Side-chain replacements in a minibinder for acetolactate synthase

Our target is acetolactate synthase from Pseudomonas, possibly a single domain of it: MARQAHFAIRAEADADVLCKLLNLFALQGWLPVEVHAVQAGEWLQVDLRIAGMPEQRGEVMAERMRSLVSVATVELAFSGC

The minibinder starts from this sequence: SEEFELEPGILYRIEREEDGSSTVYFRLIGSGDIPFYLEFVNLKSDEEIEEAFEKARKVHKKILKILQ

A model of the two together, with the target as the first chain:
Amino acid sequence: MARQAHFAIRAEADADVLCKLLNLFALQGWLPVEVHAVQAGEWLQVDLRIAGMPEQRGEVMAERMRSLVSVATVELAFSGC
Amino acid sequence: SEEFELEPGILYRIEREEDGSSTVYFRLIGSGDIPFYLEFVNLKSDEEIEEAFEKARKVHKKILKILQ
């Protein structure tokens, strides 16, 4: 089984932040194998899982996410065999 | 297991929580069969539930545009 990158993102819940996050992956040719978003009031928690992403590419992507004005935190972890 | 269809590609269910609030769970179906789950928790009124439906429609439209 390929390693999975897991991005755990906390952001202000605005109209476009979820779509901006997805667009970062799509433009780089990375498609999530799963997306789970939870909105609680003005906050949004997004969990994205991507197969086969190298660690350095994942860290670059996490930094791009952190540069978005609505994004408060990004945690990146890798799992797999 | 009892999902309702809001419109093609948007399935939902509503759960009442112990504190009287509601949670709406969405499953958004895009063009790649990528599992996309969206939840709105701690909804206090019918108005907030309707806002969640409208936001789910907007998110679904963007998913279809981005991930086609």
């Amino acid at each position: 089984m390929a390693r999975q990158a897991h991005f755990a993102i906390r952001a202000e819940a605005d109209a476009d932040v979820l779509c901006k996050l997805l667009n970062l992956f799509a433009l780089q040719g990375w498609l999530p194998v799963e997306v789970h978003a939870v909105q609680a009031g003005e906050w949004l928690q997004v969990d994205l899982r991507i197969a086969g992403m190298p660690e350095q590419r994942g860290e670059v992507m996490a930094e791009r996410m952190r540069s978005l004005v609505s994004v408060a935190t990004v945690e990146l972890a890798f799992s797999g065999c | 297991s009892e999902e309702f269809e809001l419109e093609p590609g948007i399935l939902y269910r509503i759960e009442r929580e112990e504190d009287g609030s509601s949670t709406v769970y969405f499953r958004l179906i895009g063009s790649g069969d990528i599992p996309f789950y969206l939840e709105f928790v701690n909804l206090k009124s019918d108005e907030e539930i309707e806002e969640a439906f409208e936001k789910a429609r907007k998110v679904h439209k963007k998913i279809l545009k981005i991930l086609q």

All structures and all changes in binding here are computed predictions, unconfirmed by measurement.

With the first replacement, I34R, the binder is predicted to bind the target much as before. Its loop residue Ile34 only grazes the target's Pro32, Val33 and Glu34. Arginine lies against target Leu31 and hydrogen-bonds to the backbone there and at Pro32. Perhaps the cost of ordering a long, charged side chain cancels those gains. The parent sequence, meaning our best design so far, stays unchanged.

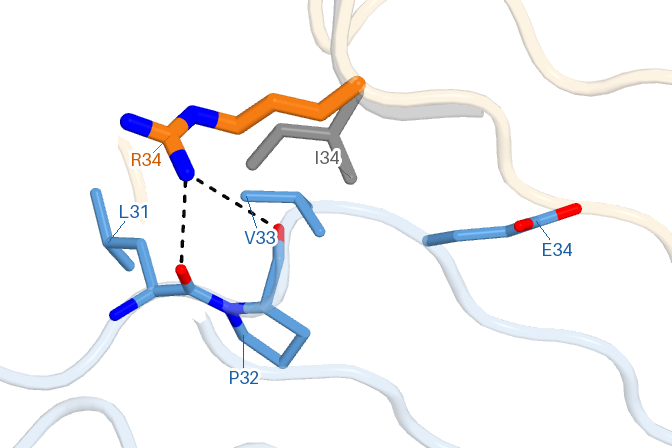
Here is I34R, with the old side chain gray, the new one orange, and target Leu31, Pro32, Val33 and Glu34 blue. Only one of the repeated predictions is pictured each time, with dashes for its possible hydrogen bonds; the text counts only contacts that most of the models share.

After L67F, the binder is predicted to bind tighter. Leu67, in a loop at the binder's C-terminal end, hardly reaches target Leu31, whereas phenylalanine settles against the target's Leu22, Ala26, Leu31 and Pro32. The broad ring presumably covers a nonpolar patch that leucine leaves open. We carry L67F forward.

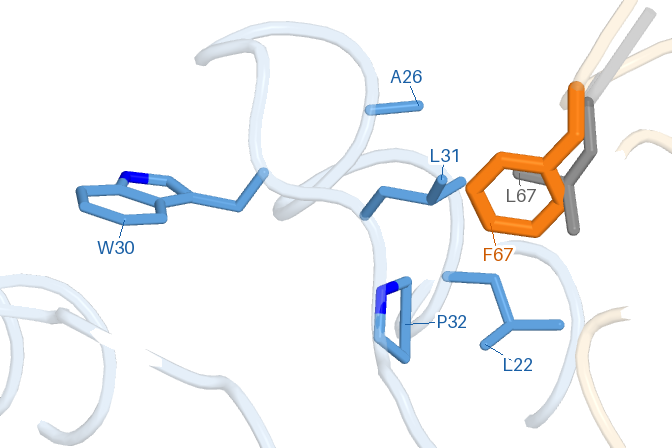
L67F is shown with target Leu22, Ala26, Trp30, Leu31 and Pro32.

The next step, F40H, seems to hurt predicted binding. On the binder's fourth strand, which pairs with a target strand, either ring rests on target Gln39. Nearby, though, binder Tyr37 loses its packing against target Glu34, and binder Glu39 against target His36. A smaller, more polar ring may support the strand less well. We keep Phe40.

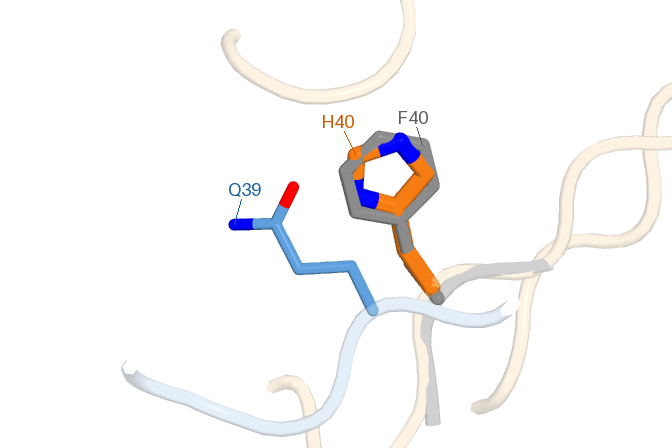
F40H appears beside target Gln39.

What L38S does, basically, is reduce predicted binding sharply. Leu38, on the same binder strand, sits against target Ala37, while serine only brushes Ala37 and the adjacent His36. Binder Tyr37 also comes away from target Glu34. A small polar group probably leaves a gap where the interface needs nonpolar bulk, and Leu38 stays.

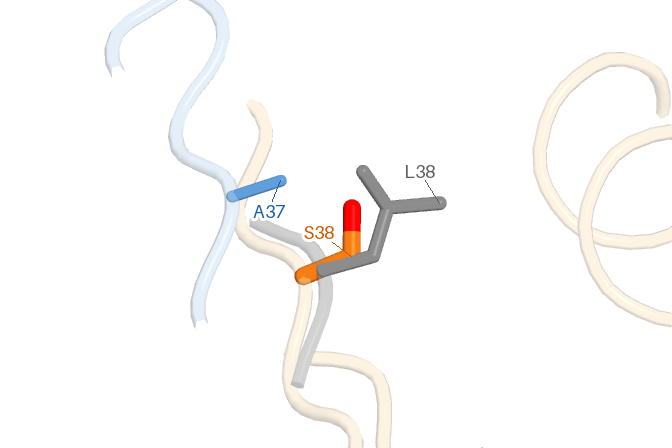
L38S is drawn with target Ala37.

With I66V, the binder is expected to hold the target about as avidly as the parent sequence does. Ile66, on the binder's helix, meets target Cys19 and Asn23, and valine meets Ala26 instead. Binder Lys62 picks up target Asn23 but loses its salt bridge to Asp16, and binder Tyr37 leaves target Glu34. These exchanges apparently even out, and we retain isoleucine.

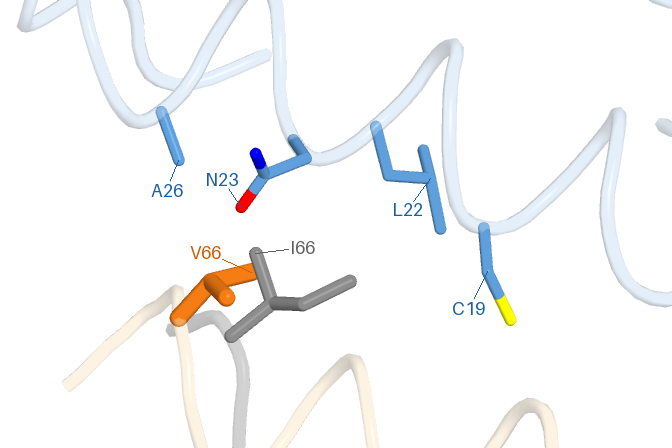
I66V is shown among target Cys19, Leu22, Asn23 and Ala26.

After F40T, the binder is predicted to bind far more loosely. Threonine scarcely reaches target Gln39, where phenylalanine rests, and the binder's Tyr37 and Glu39 again stop packing against target Glu34 and His36. Histidine keeps the Gln39 contact and costs less, which suggests that a ring helps here and a nonpolar ring helps more. Phe40 remains.

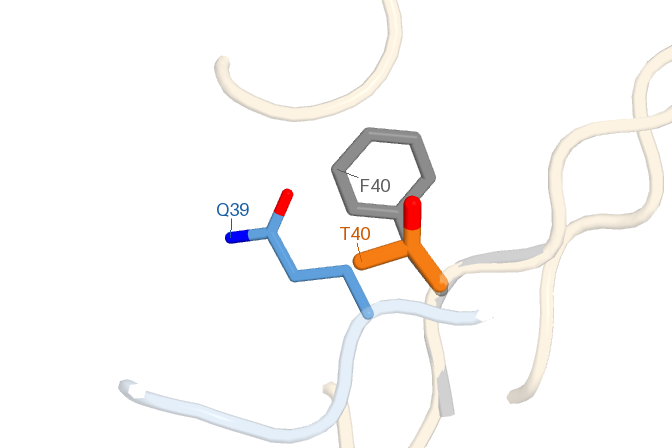
F40T appears next to target Gln39.

The replacement L38R seems to hurt predicted binding badly. In place of leucine's contact with target Ala37, arginine hydrogen-bonds to the backbone of target Leu27 and lies against Gln28 and Gly29. Those partners imply that the binder has shifted, perhaps because the original site cannot accommodate a long, charged side chain. We discard it.

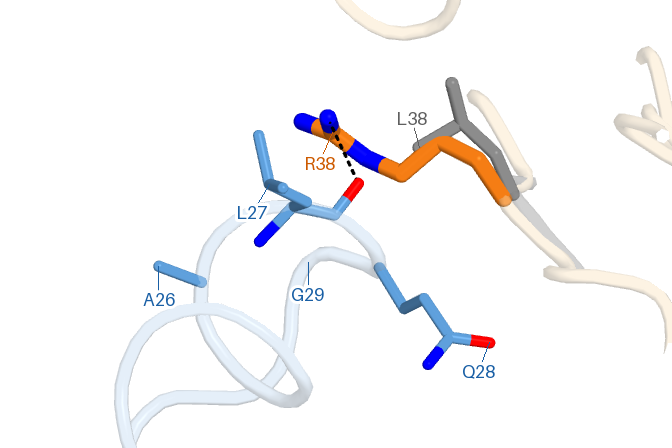
L38R is drawn with target Ala26, Leu27, Gln28 and Gly29, with the old binder superimposed on the new pose.

What I29L does, basically, is leave predicted binding as it is. Neither isoleucine nor leucine makes lasting contact with the target from this binder loop, so reshaping the side chain presumably has little to act on. The parent sequence keeps Ile29.

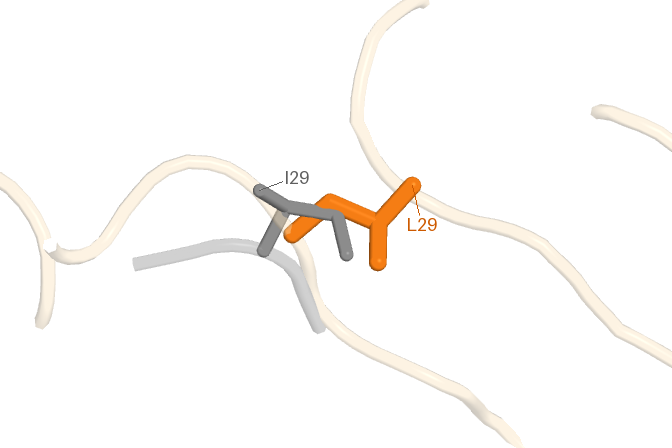
I29L is shown with no target residue near enough to draw.

With I63A, the binder is expected to bind much as before. Ile63, on its helix, only skims target Leu22, and alanine has no stable contact. Binder Tyr37 loses target Glu34 here too, so that loss alone is unlikely to explain the earlier setbacks. We stay with Ile63.

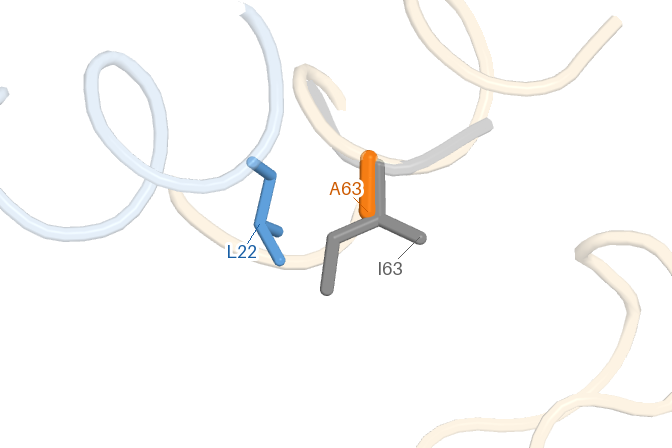
I63A appears with target Leu22.

After L38T, the binder is predicted to hold on much more weakly. Threonine still touches target Ala37, as leucine does, although binder Glu39 no longer packs against target His36. The contacts hardly explain so large a drop. Taken with serine and arginine, it suggests that this strand position needs leucine's shape and nonpolar character, so we keep leucine.

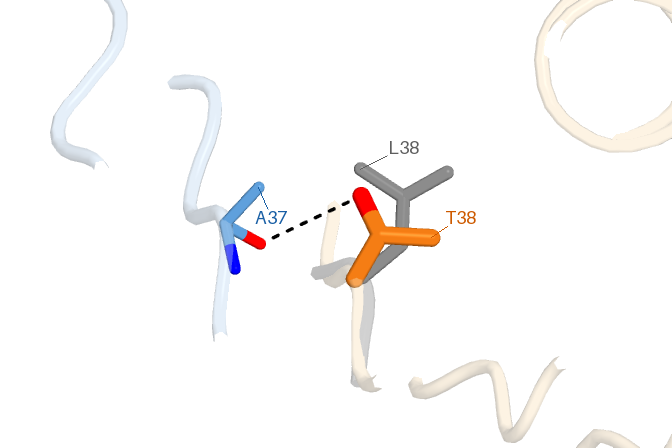
L38T is shown beside target Ala37.

The step G32H seems to help predicted binding. Glycine in this binder loop has no persistent target contact, but histidine leans on target Leu31, and binder Ile34 gains a contact with target Pro32. The loop plausibly now covers more of the patch that binder Phe67 occupies. G32H joins L67F in the parent sequence.

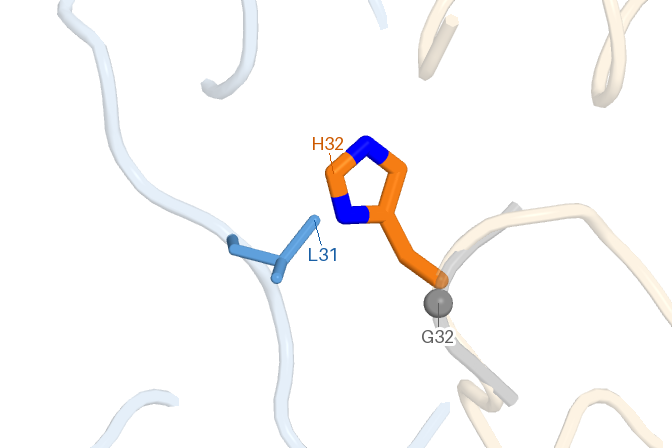
G32H is drawn alongside target Leu31.

What P35K does, basically, is boost predicted binding. Pro35, on the binder's fourth strand, rests against target Glu34 and forms a backbone hydrogen bond with target Val35. Lysine keeps both and adds a backbone bond to target Val33. Proline has no amide hydrogen to donate, so replacing it probably lets the strands pair further. We adopt P35K as well.

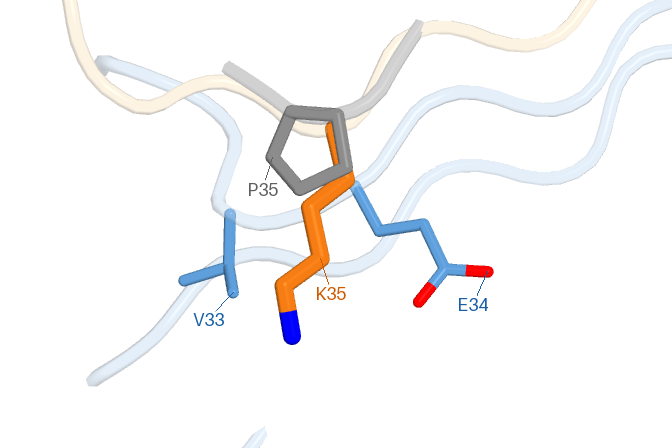
P35K appears opposite target Val33 and Glu34.

With K35Q, the binder is expected to bind about as avidly as the parent sequence. Glutamine preserves lysine's backbone bonds to target Val33 and Val35 and its packing against Glu34. That argues that the preceding gain comes from the backbone amide, with little owed to lysine's charge. Lys35 stays.

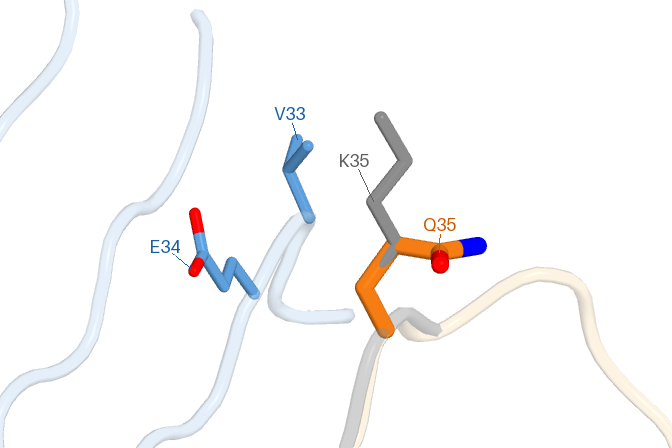
K35Q is shown with target Val33 and Glu34.

After Y37D, the binder is predicted to bind as before. Tyrosine lies across target Glu34 and His36, and aspartate gives that up while keeping the backbone bonds to target Val35 and Ala37. Binder Val41 also gains a contact with target Val38. Either that compensates or the ring contributes little. We retain Tyr37.

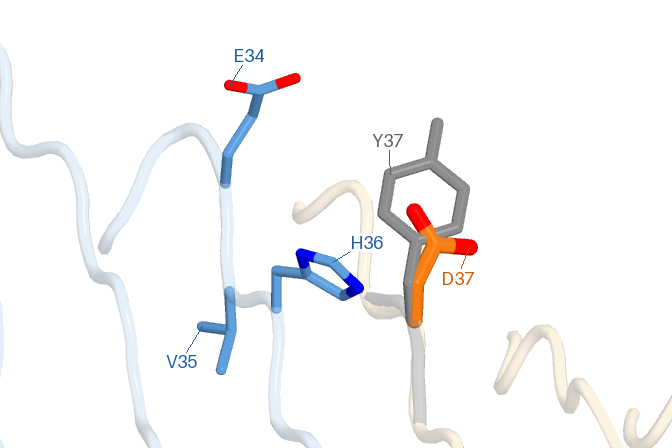
Y37D is drawn with target Glu34, Val35 and His36.

The replacement E39I seems not to matter for predicted binding. Isoleucine loses glutamate's hydrogen bond and packing with target His36, and binder Phe36 slips off target Leu18. The contact with target Val38 survives, as do the backbone bonds to target Ala37 and Gln39. Isoleucine's liking for strands may offset the losses. The binder keeps Glu39.

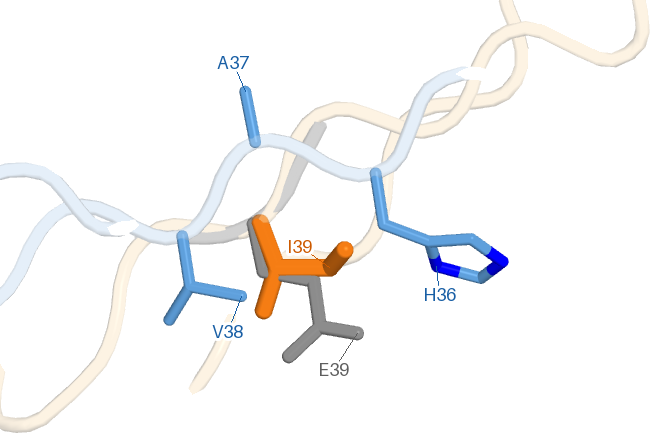
E39I appears with target His36, Ala37 and Val38.

What V41L does, basically, is leave expected binding unchanged. Like valine, leucine touches target Ala40 and bonds through its backbone to target Gln39, and it also reaches target Val38. Extra packing at this end of the binder strand apparently adds little, so Val41 stays.

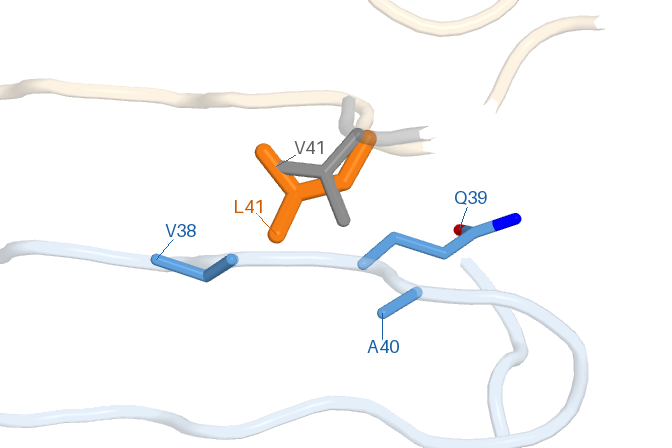
V41L is shown near target Val38, Gln39 and Ala40.

With V41I, the binder is predicted to bind about as it does with valine. Isoleucine trades target Ala40 for target Val38 and keeps the backbone bond to Gln39. Valine, leucine and isoleucine all share that bond, which may matter more than where the side chain lands. The parent sequence is unchanged.

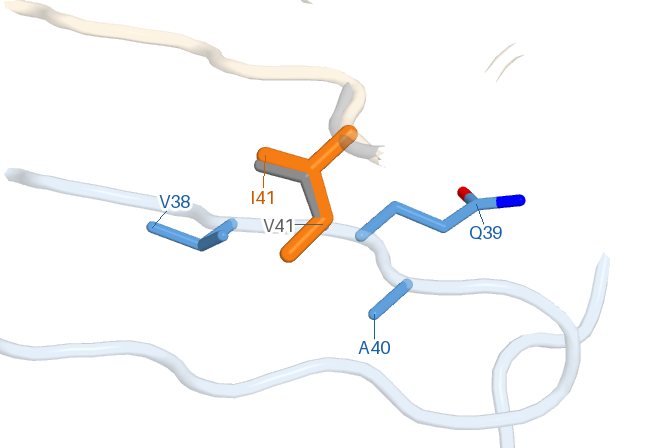
V41I is drawn beside target Val38, Gln39 and Ala40.

The best design overall thus carries G32H/P35K/L67F. It is predicted to bind far better than the starting design, and its interface is modelled with confidence.

Here is its sequence: SEEFELEPGILYRIEREEDGSSTVYFRLIGSHDIKFYLEFVNLKSDEEIEEAFEKARKVHKKILKIFQ

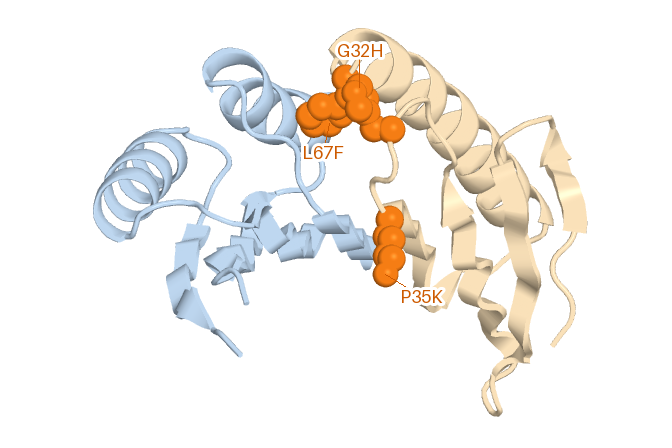
The whole final complex shows the target in pale blue, the binder in pale orange and the G32H/P35K/L67F side chains as orange spheres.

So what does this target want? The predictions favor a binder strand, residues 35 to 41, whose backbone pairs with the target from Val33 to Gln39. They prefer a free backbone amide at binder position 35, supplied equally well by lysine or glutamine. Binder positions 37, 39 and 41 tolerate the replacements tried, with the pairing intact. The demanding side chains are the bulky, nonpolar Leu38 and Phe40, set against target Ala37 and Gln39.

Beside the strand, the predictions favor phenylalanine at binder position 67, over the target's Leu22, Ala26, Leu31 and Pro32, and histidine at binder position 32, against that same Leu31. The binder's Phe36, Val59, Lys62 and Ile66 line the target helix, and its Lys55 hydrogen-bonds to target Gln39, though of these only Ile66 is varied, and it accepts valine. What the predictions advise against in the binder is proline at 35, polar or charged side chains at 38, and smaller, more polar ones at 40.